The target is an HNH nuclease domain-containing protein from Twortvirinae.

Target sequence: MVENKINEIWKPIKKEYFNKYNFYVSNLGRVKINDRLSKVHQDRDGYLTVRVNNKKHMVHRLVYEYFGNDFIKSNHVHHIDGNKQNNCIDNLECISPSEHNKRHHKDNTFNRYNRGYALTEDERKAIASKYKPRKYTQPMLAKEYNISEITVRRIIKKYKKD

Starting minibinder: SEEEDRPMSPAEMAELENELGGLLDRIAPHLPEENHEEFIEEVMELANPRQLRRIARMIREGPESLEELERRINRILDEEQ

Folding the sequences together gives this model.
Amino acid sequence: MVENKINEIWKPIKKEYFNKYNFYVSNLGRVKINDRLSKVHQDRDGYLTVRVNNKKHMVHRLVYEYFGNDFIKSNHVHHIDGNKQNNCIDNLECISPSEHNKRHHKDNTFNRYNRGYALTEDERKAIASKYKPRKYTQPMLAKEYNISEITVRRIIKKYKKD
Amino acid sequence: SEEEDRPMSPAEMAELENELGGLLDRIAPHLPEENHEEFIEEVMELANPRQLRRIARMIREGPESLEELERRINRILDEEQ
Repeated sequence: MVENKINEIWKPIKKEYFNKYNFYVSNLGRVKINDRLSKVHQDRDGYLTVRVNNKKHMVHRLVYEYFGNDFIKSNHVHHIDGNKQNNCIDNLECISPSEHNKRHHKDNTFNRYNRGYALTEDERKAIASKYKPRKYTQPMLAKEYNISEITVRRIIKKYKKD
Repeated sequence: SEEEDRPMSPAEMAELENELGGLLDRIAPHLPEENHEEFIEEVMELANPRQLRRIARMIREGPESLEELERRINRILDEEQ
């Protein structure tokens, strides 16, 4: 059970279209679903993140979106004290974007589990038809098509229904 | 066990998605966020409640690579035959 801190206010996060989860964010930088606090994660730059309905959010931006007075989506949300783990609304301000270098983060490397969305329908059918327990296994198919084993399992399950 | 078979609550599902996402951020930071989302969606779709609870416990042990994570998830999925 989550106990409120002094002067803590919770607002519902309104980004869910299906599952009727009620995520809440607080003015003190906490996130919960029902009476359970969500664990927050630290990214490589020191910012705290959390997933709400499998979408990753930066906690400081989430707090400012619901408790700030002048949230502009394109603006940066800045930590006044420089502590990226202090996401209380009183430590946050929305500032105009600084000049920012275009970064071309092209992920042209297909990873094992991402490769599946590049497969043709014929390839998906071939994976399902080639699969034979103990003869043509899921790891073998994952390696052959350069996709994750989980993607292979999903394909097999989907196309074996017919 | 009947407790392991009961449907996962929305809070349990959300907690697992968040913990799996945090793990992927640590062991596969080079992959795009969309790949993490797809991985999580596939796991949640393929596994039944008992398997999801076993996956949640395994994540707390802290697999150190994407290869180890995938291998352990697939082992859990296969043990339901």

Every structure here, and every call on whether a change strengthens, weakens or preserves binding, is computed rather than measured.

Round 1 makes Glu37Lys and Phe39Asp in the binder's second helix. Glu37 forms a salt bridge with target Lys55 and a backbone hydrogen bond to target Asn54; Phe39 has no steady target contact. Is the pair affinity-enhancing, affinity-reducing or affinity-neutral?

Prediction: Affinity-reducing. No reliable binding position emerges, perhaps because Lys37 repels target Lys55, though Asp39 could also contribute. The start remains the working design, on which the next change is made.

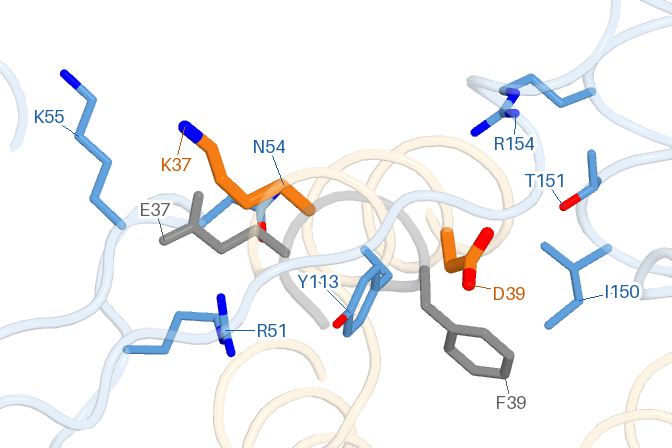
Glu37Lys and Phe39Asp, old side chains gray and new orange, with target residues including Asn54 and Lys55 in blue. Throughout, dashed lines are the polar contacts of just the one model drawn; a bond that most other predictions lack is treated as absent in the text.

Round 2 tries Glu12Asp in the first helix, where Glu12 only grazes target Arg36. Would it make the binder better?

Prediction: Probably, yes. Asp12 forms a salt bridge with that arginine, suggesting that the shorter side chain places the same charge more usefully. It joins the working design.

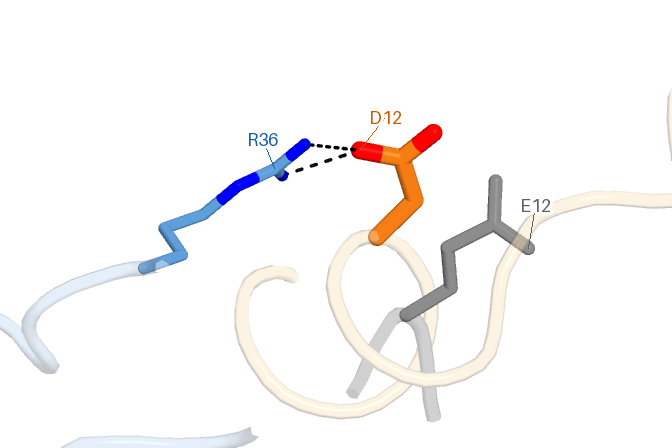
Glu12Asp beside target Arg36.

Round 3 combines Asn18Gln with His30Gly. Asn18 hydrogen-bonds to target His41 and the backbone of target Lys39 and Arg51; His30, in a loop, has no regular partner. Is binding increased, decreased or unchanged?

Prediction: Decreased. Gln18 keeps the bonds to the target backbone and adds one at Thr49, but loses His41. Binder Leu31 and Phe39 newly meet target Tyr113. The longer amide may fit less well despite the added contacts, or glycine may loosen the loop.

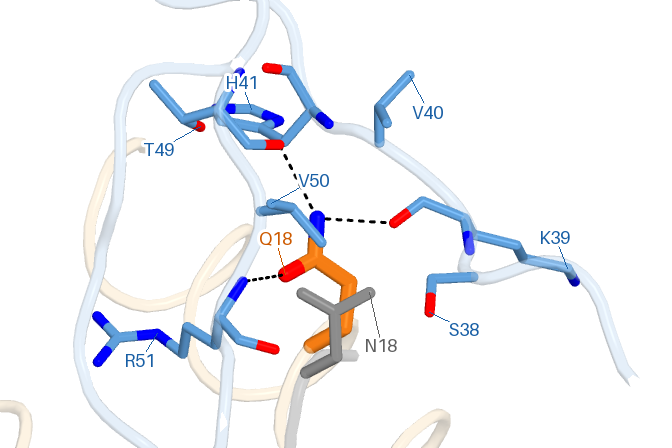
Asn18Gln with target Lys39, His41, Thr49 and Arg51.

Round 4 makes Gly21Asp, at a first-helix glycine that brushes target Arg51. Is this a gain-of-binding variant?

Prediction: No, it loses binding heavily. The binder finds no convincing placement. An acid near an arginine sounds attractive, but there may be too little room for its side chain.

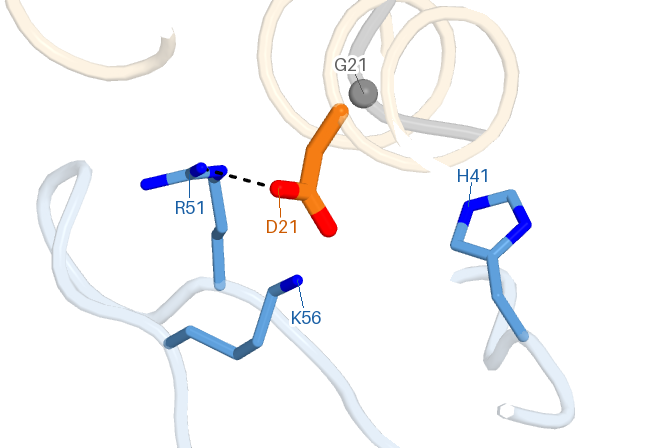
Gly21Asp with target His41, Arg51 and Lys56.

Round 5 pairs Asp12Glu with Glu38Asp. Asp12 bridges to target Arg36, while Glu38 makes no lasting target contact. Tighter, looser or the same binding?

Prediction: Looser. Glu12 hardly reaches the arginine, the binder shifts, and its Glu17 loses a salt bridge with target Lys20. Asp38 stays unengaged. Given round 2, position 12 is the likelier cause.

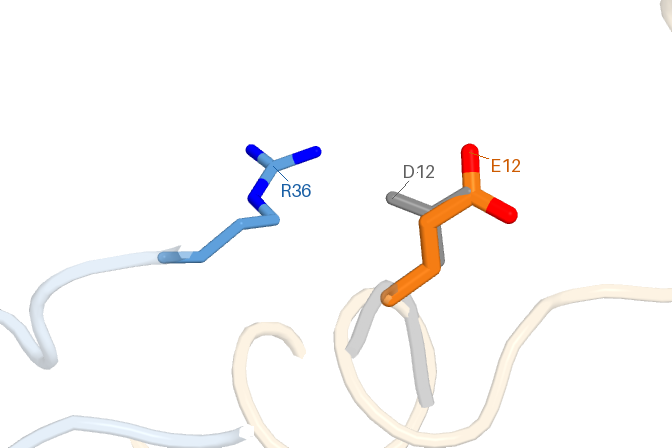
Asp12Glu beside target Arg36.

Round 6 brings Ala11Glu and Val43Met. Ala11 rests against target Arg36; Val43, in the second helix, has no steady contact across the interface. Do they enhance, reduce or preserve affinity?

Prediction: They enhance it, and both are kept. Glu11 lies against target Ile33, Asn34 and Arg36 and hydrogen-bonds to Asn34, while Met43 gains no partner. Glutamate's reach and polar tip plausibly help, though neither change is tested alone.

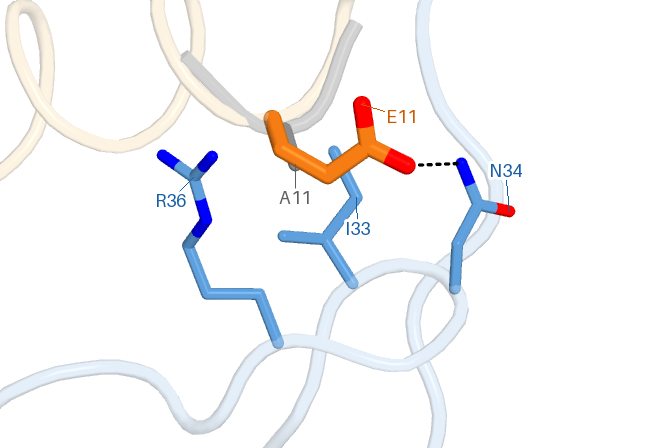
Ala11Glu with target Ile33, Asn34 and Arg36.

Round 7 tests Arg26Leu in the first helix, where Arg26 only skims target His41. Would this improve the binder?

Prediction: Probably not; it looks far worse. No dependable complex forms in the model, which so faint an original contact does not explain.

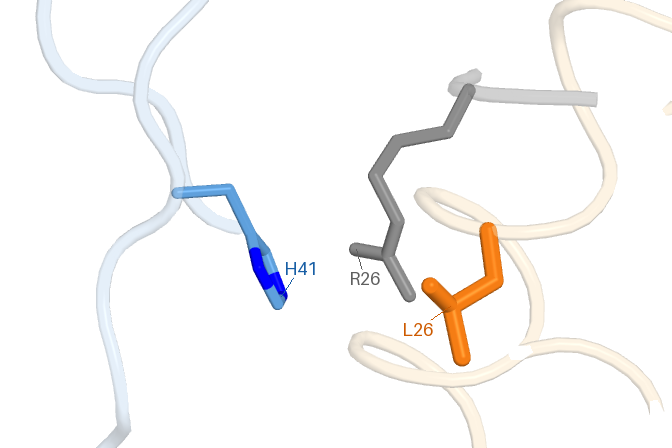
Arg26Leu overlaid on the earlier pose, with target His41.

Round 8 makes Ile40Met in the second helix, where Ile40 sits against target Arg51 and Asn54. Does binding increase, decrease or hold steady?

Prediction: It decreases sharply. Met40 keeps only the asparagine contact, although binder Gly21 gains a backbone hydrogen bond to target Arg51. Branched isoleucine may fill this spot more firmly than flexible methionine.

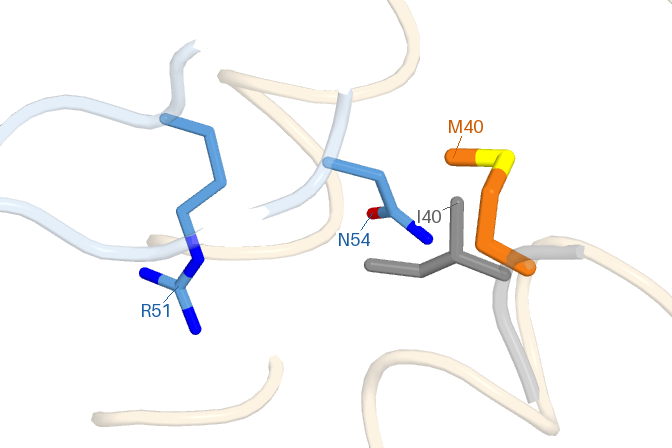
Ile40Met with target Arg51 and Asn54.

Round 9 couples Ile40Met with Glu42Leu. Ile40 touches target Arg51 and Asn54, whereas Glu42 has no consistent partner. Does this variant gain binding?

Prediction: No, it loses a great deal. The binder docks differently, with Met40 on target Asn101 and Leu42 on target Ile150, Thr151 and Arg154. The added hydrophobic surface may encourage this alternative placement.

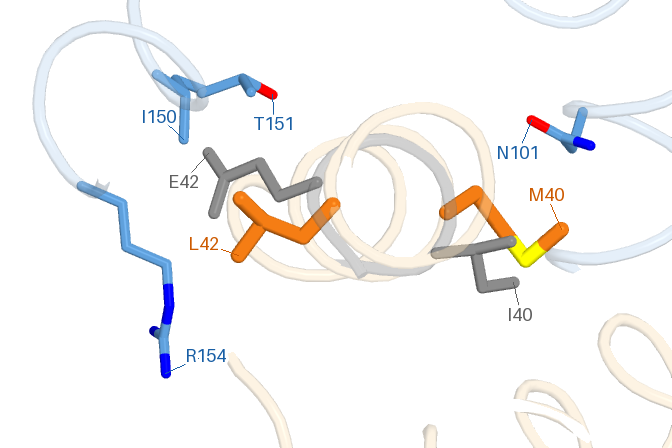
Ile40Met and Glu42Leu with target Asn101, Ile150, Thr151 and Arg154, the old binder overlaid on the new pose.

Round 10 combines Met13Leu and Ile40Met. Met13 leans on target Tyr21, and Ile40 on target Arg51 and Asn54. Is binding tighter, looser or the same?

Prediction: Looser. Leu13 scarcely meets the tyrosine, perhaps for lack of reach. Met40 keeps both contacts this time, so losing target Arg51 cannot explain every setback involving this methionine.

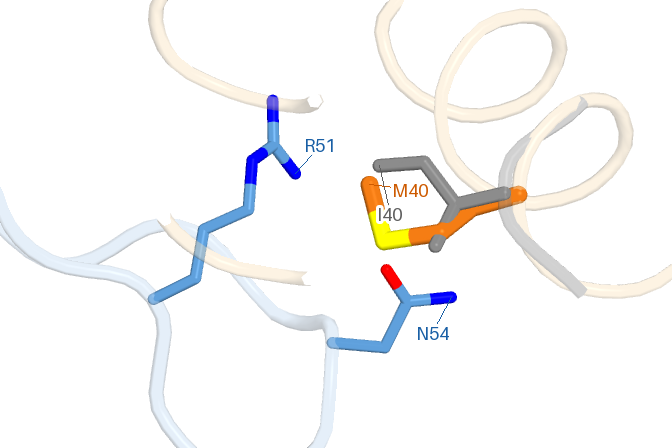
Ile40Met beside target Arg51 and Asn54.

Round 11 makes Gly22Ala and Met58Ala. Gly22 grazes target His41; Met58, in the third helix, has no stable target contact. Affinity-enhancing, affinity-reducing or affinity-neutral?

Prediction: Affinity-enhancing, and both enter the working design. Ala22 nestles against target His41, which now hydrogen-bonds to binder Glu19 instead of Asn18. Glu19 gives up a salt bridge with target Lys39. The added methyl may fill a gap and steady the helix, though Ala58 could share the credit.

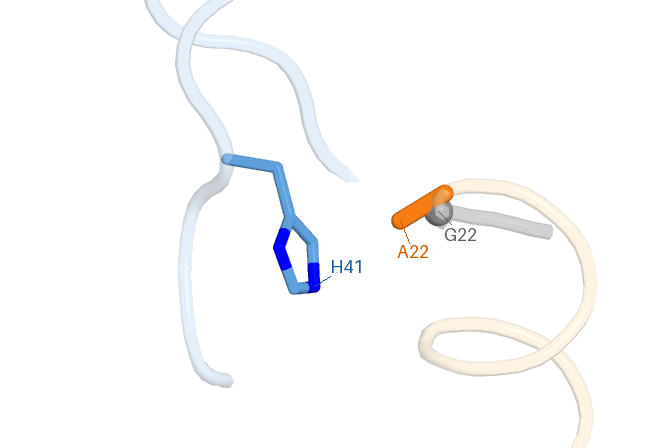
Gly22Ala beside target His41.

Round 12 tries Glu19Ser and Asp25Phe. Glu19 hydrogen-bonds to target His41, and Asp25 forms a salt bridge with target Lys56. Would they make a better binder?

Prediction: Probably not; it looks much worse. The binder's placement becomes uncertain. Serine may be too short to reach the histidine, and phenylalanine offers the lysine no opposite charge.

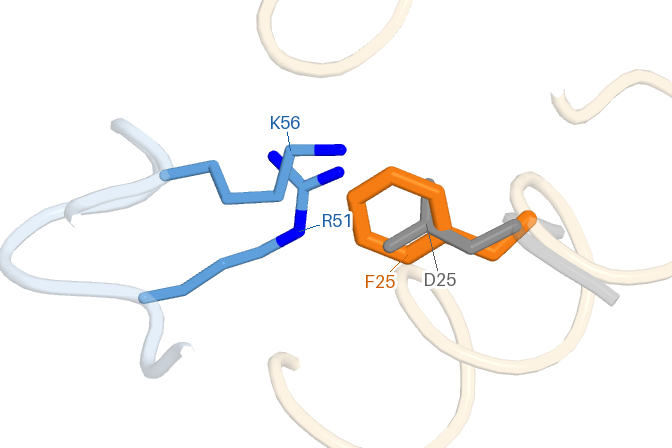
Asp25Phe overlaid on the earlier pose, with target Arg51 and Lys56.

Round 13 introduces Glu11Arg and Glu15Lys. Glu11 contacts target Ile33, Asn34 and Arg36, and Glu15 bridges to that same arginine. Is binding increased, decreased or unchanged?

Prediction: Greatly decreased. No trustworthy arrangement appears, plausibly because two positive side chains now face the positive target Arg36.

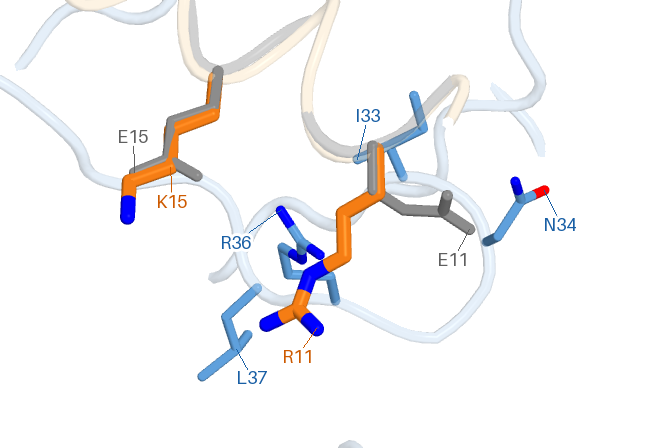
Glu11Arg and Glu15Lys overlaid on the earlier pose, with target Ile33, Asn34 and Arg36.

Round 14 pairs Glu17Trp with Glu19Ser. Glu17 makes a salt bridge with target Lys20, and Glu19 a hydrogen bond with target His41. Should this count as a gain of binding?

Prediction: No, it is a large loss, with no clear docking position. Removing both acids probably sacrifices both interactions, and tryptophan's bulk may add crowding.

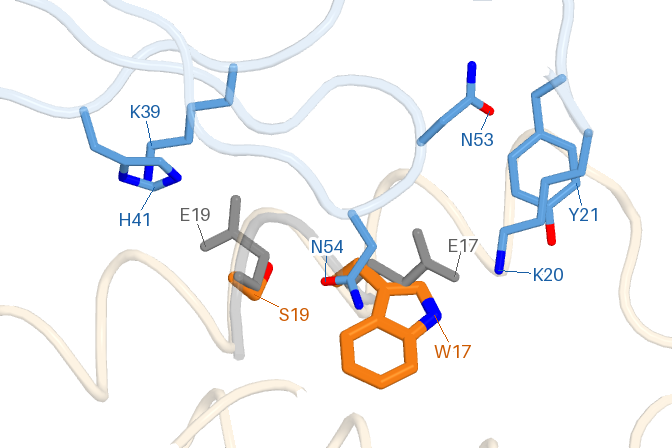
Glu17Trp and Glu19Ser overlaid on the earlier pose, with target Lys20, Tyr21 and His41.

Round 15 makes Glu15Met and Glu37Gln, at acids that pair with target Arg36 and Lys55, respectively. What is the verdict: tighter, looser or the same?

Prediction: Much looser. Met15 just brushes the arginine, and Gln37 retains only the backbone hydrogen bond to target Asn54. Target His41 also switches from binder Glu19 to Asn18. Both replacements roughly preserve size, which points to the missing charges.

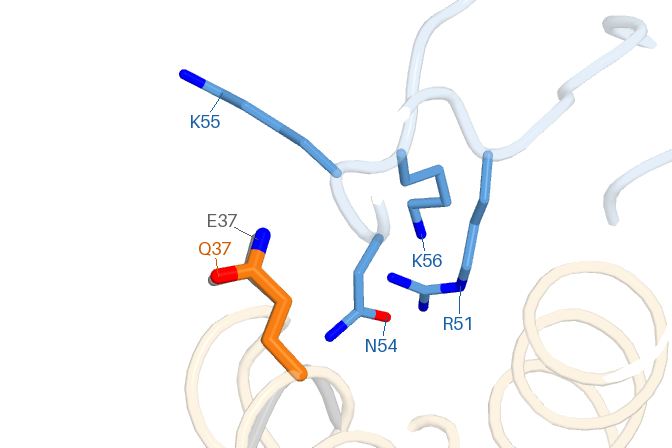
Glu37Gln with target Asn54 and Lys55, the old binder overlaid on the new pose.

Round 16 tests Glu11Tyr and Asp12Ile. Both original acids contact target Arg36, and Glu11 also hydrogen-bonds to target Asn54. Is affinity enhanced, reduced or preserved?

Prediction: Strongly reduced. Tyr11 trades target Asn34 for a hydrogen bond to the backbone of target Leu37, and Ile12 disengages. Binder Glu15 loses its salt bridge, Ala14 leaves target Phe23 and Ile33, and contacts appear at target Ile150, Arg153 and Lys157. The acids seem to help hold the first helix in place.

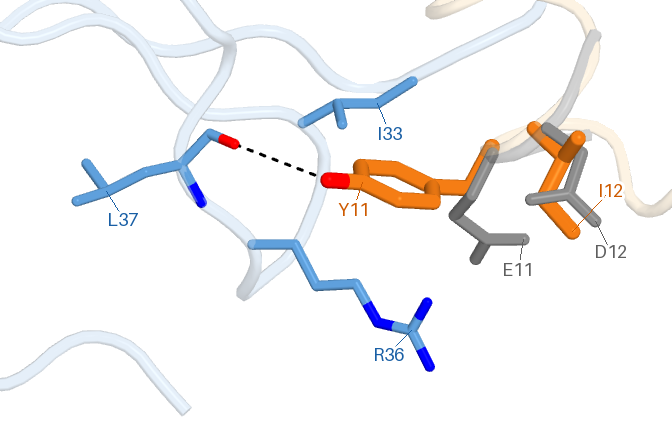
Glu11Tyr and Asp12Ile with target Ile33, Arg36 and Leu37, the old binder overlaid on the new pose.

Round 17 combines Met13Leu and Asp25Gln. Met13 rests on target Tyr21, and Asp25 pairs with target Lys56. Would these make the binder better?

Prediction: Probably not; it looks far worse, with no settled binding position. Neutral glutamine cannot form the salt bridge, and leucine may again fall short of the tyrosine.

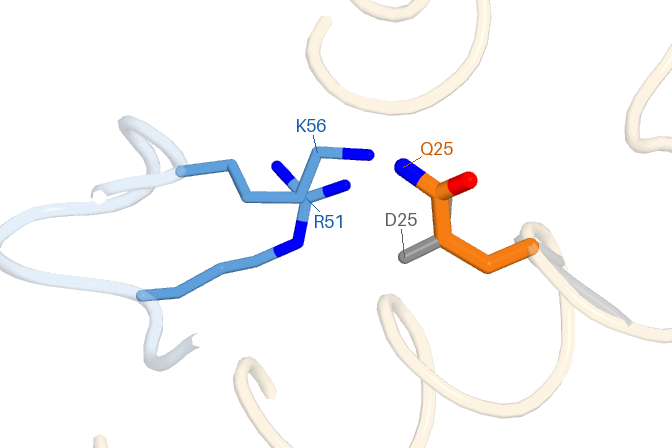
Asp25Gln overlaid on the earlier pose, with target Arg51 and Lys56.

The best design overall is the working design from round 11, carrying Ala11Glu, Glu12Asp, Gly22Ala, Val43Met and Met58Ala. It is predicted to bind far better than the start, with a confidently modelled interface.

Final sequence: SEEEDRPMSPEDMAELENELGALLDRIAPHLPEENHEEFIEEMMELANPRQLRRIARAIREGPESLEELERRINRILDEEQ

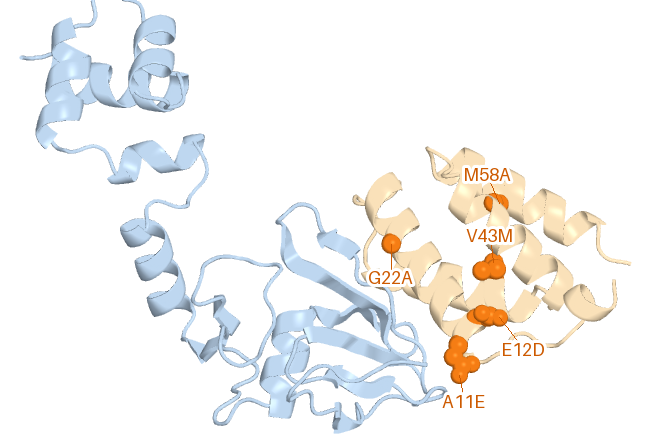
The final complex, target pale blue and binder pale orange, with side chains that differ from the start as orange spheres.

Above all, the predictions favor acids facing this target's basic residues. Binder Asp12 and Glu15 pair with target Arg36, Glu17 with target Lys20, Asp25 with target Lys56, Glu33 with target Arg51 and Lys56, and Glu37 with target Lys55. Hydrogen bonds run from binder Glu11 to target Asn34 (its partner in round 16 too, rather than Asn54), from Asn18 to the target backbone, and from Glu19 to target His41.

They also favor closely fitted nonpolar side chains: binder Pro10, Met13 and Ala14 around target Tyr21, a small alanine at 22 against target His41, and isoleucine at 40 against target Arg51 and Asn54. They argue against neutralizing or reversing the interface acids, putting aspartate at 21, leucine at 26 or methionine at 40, and, less certainly, lengthening Asn18.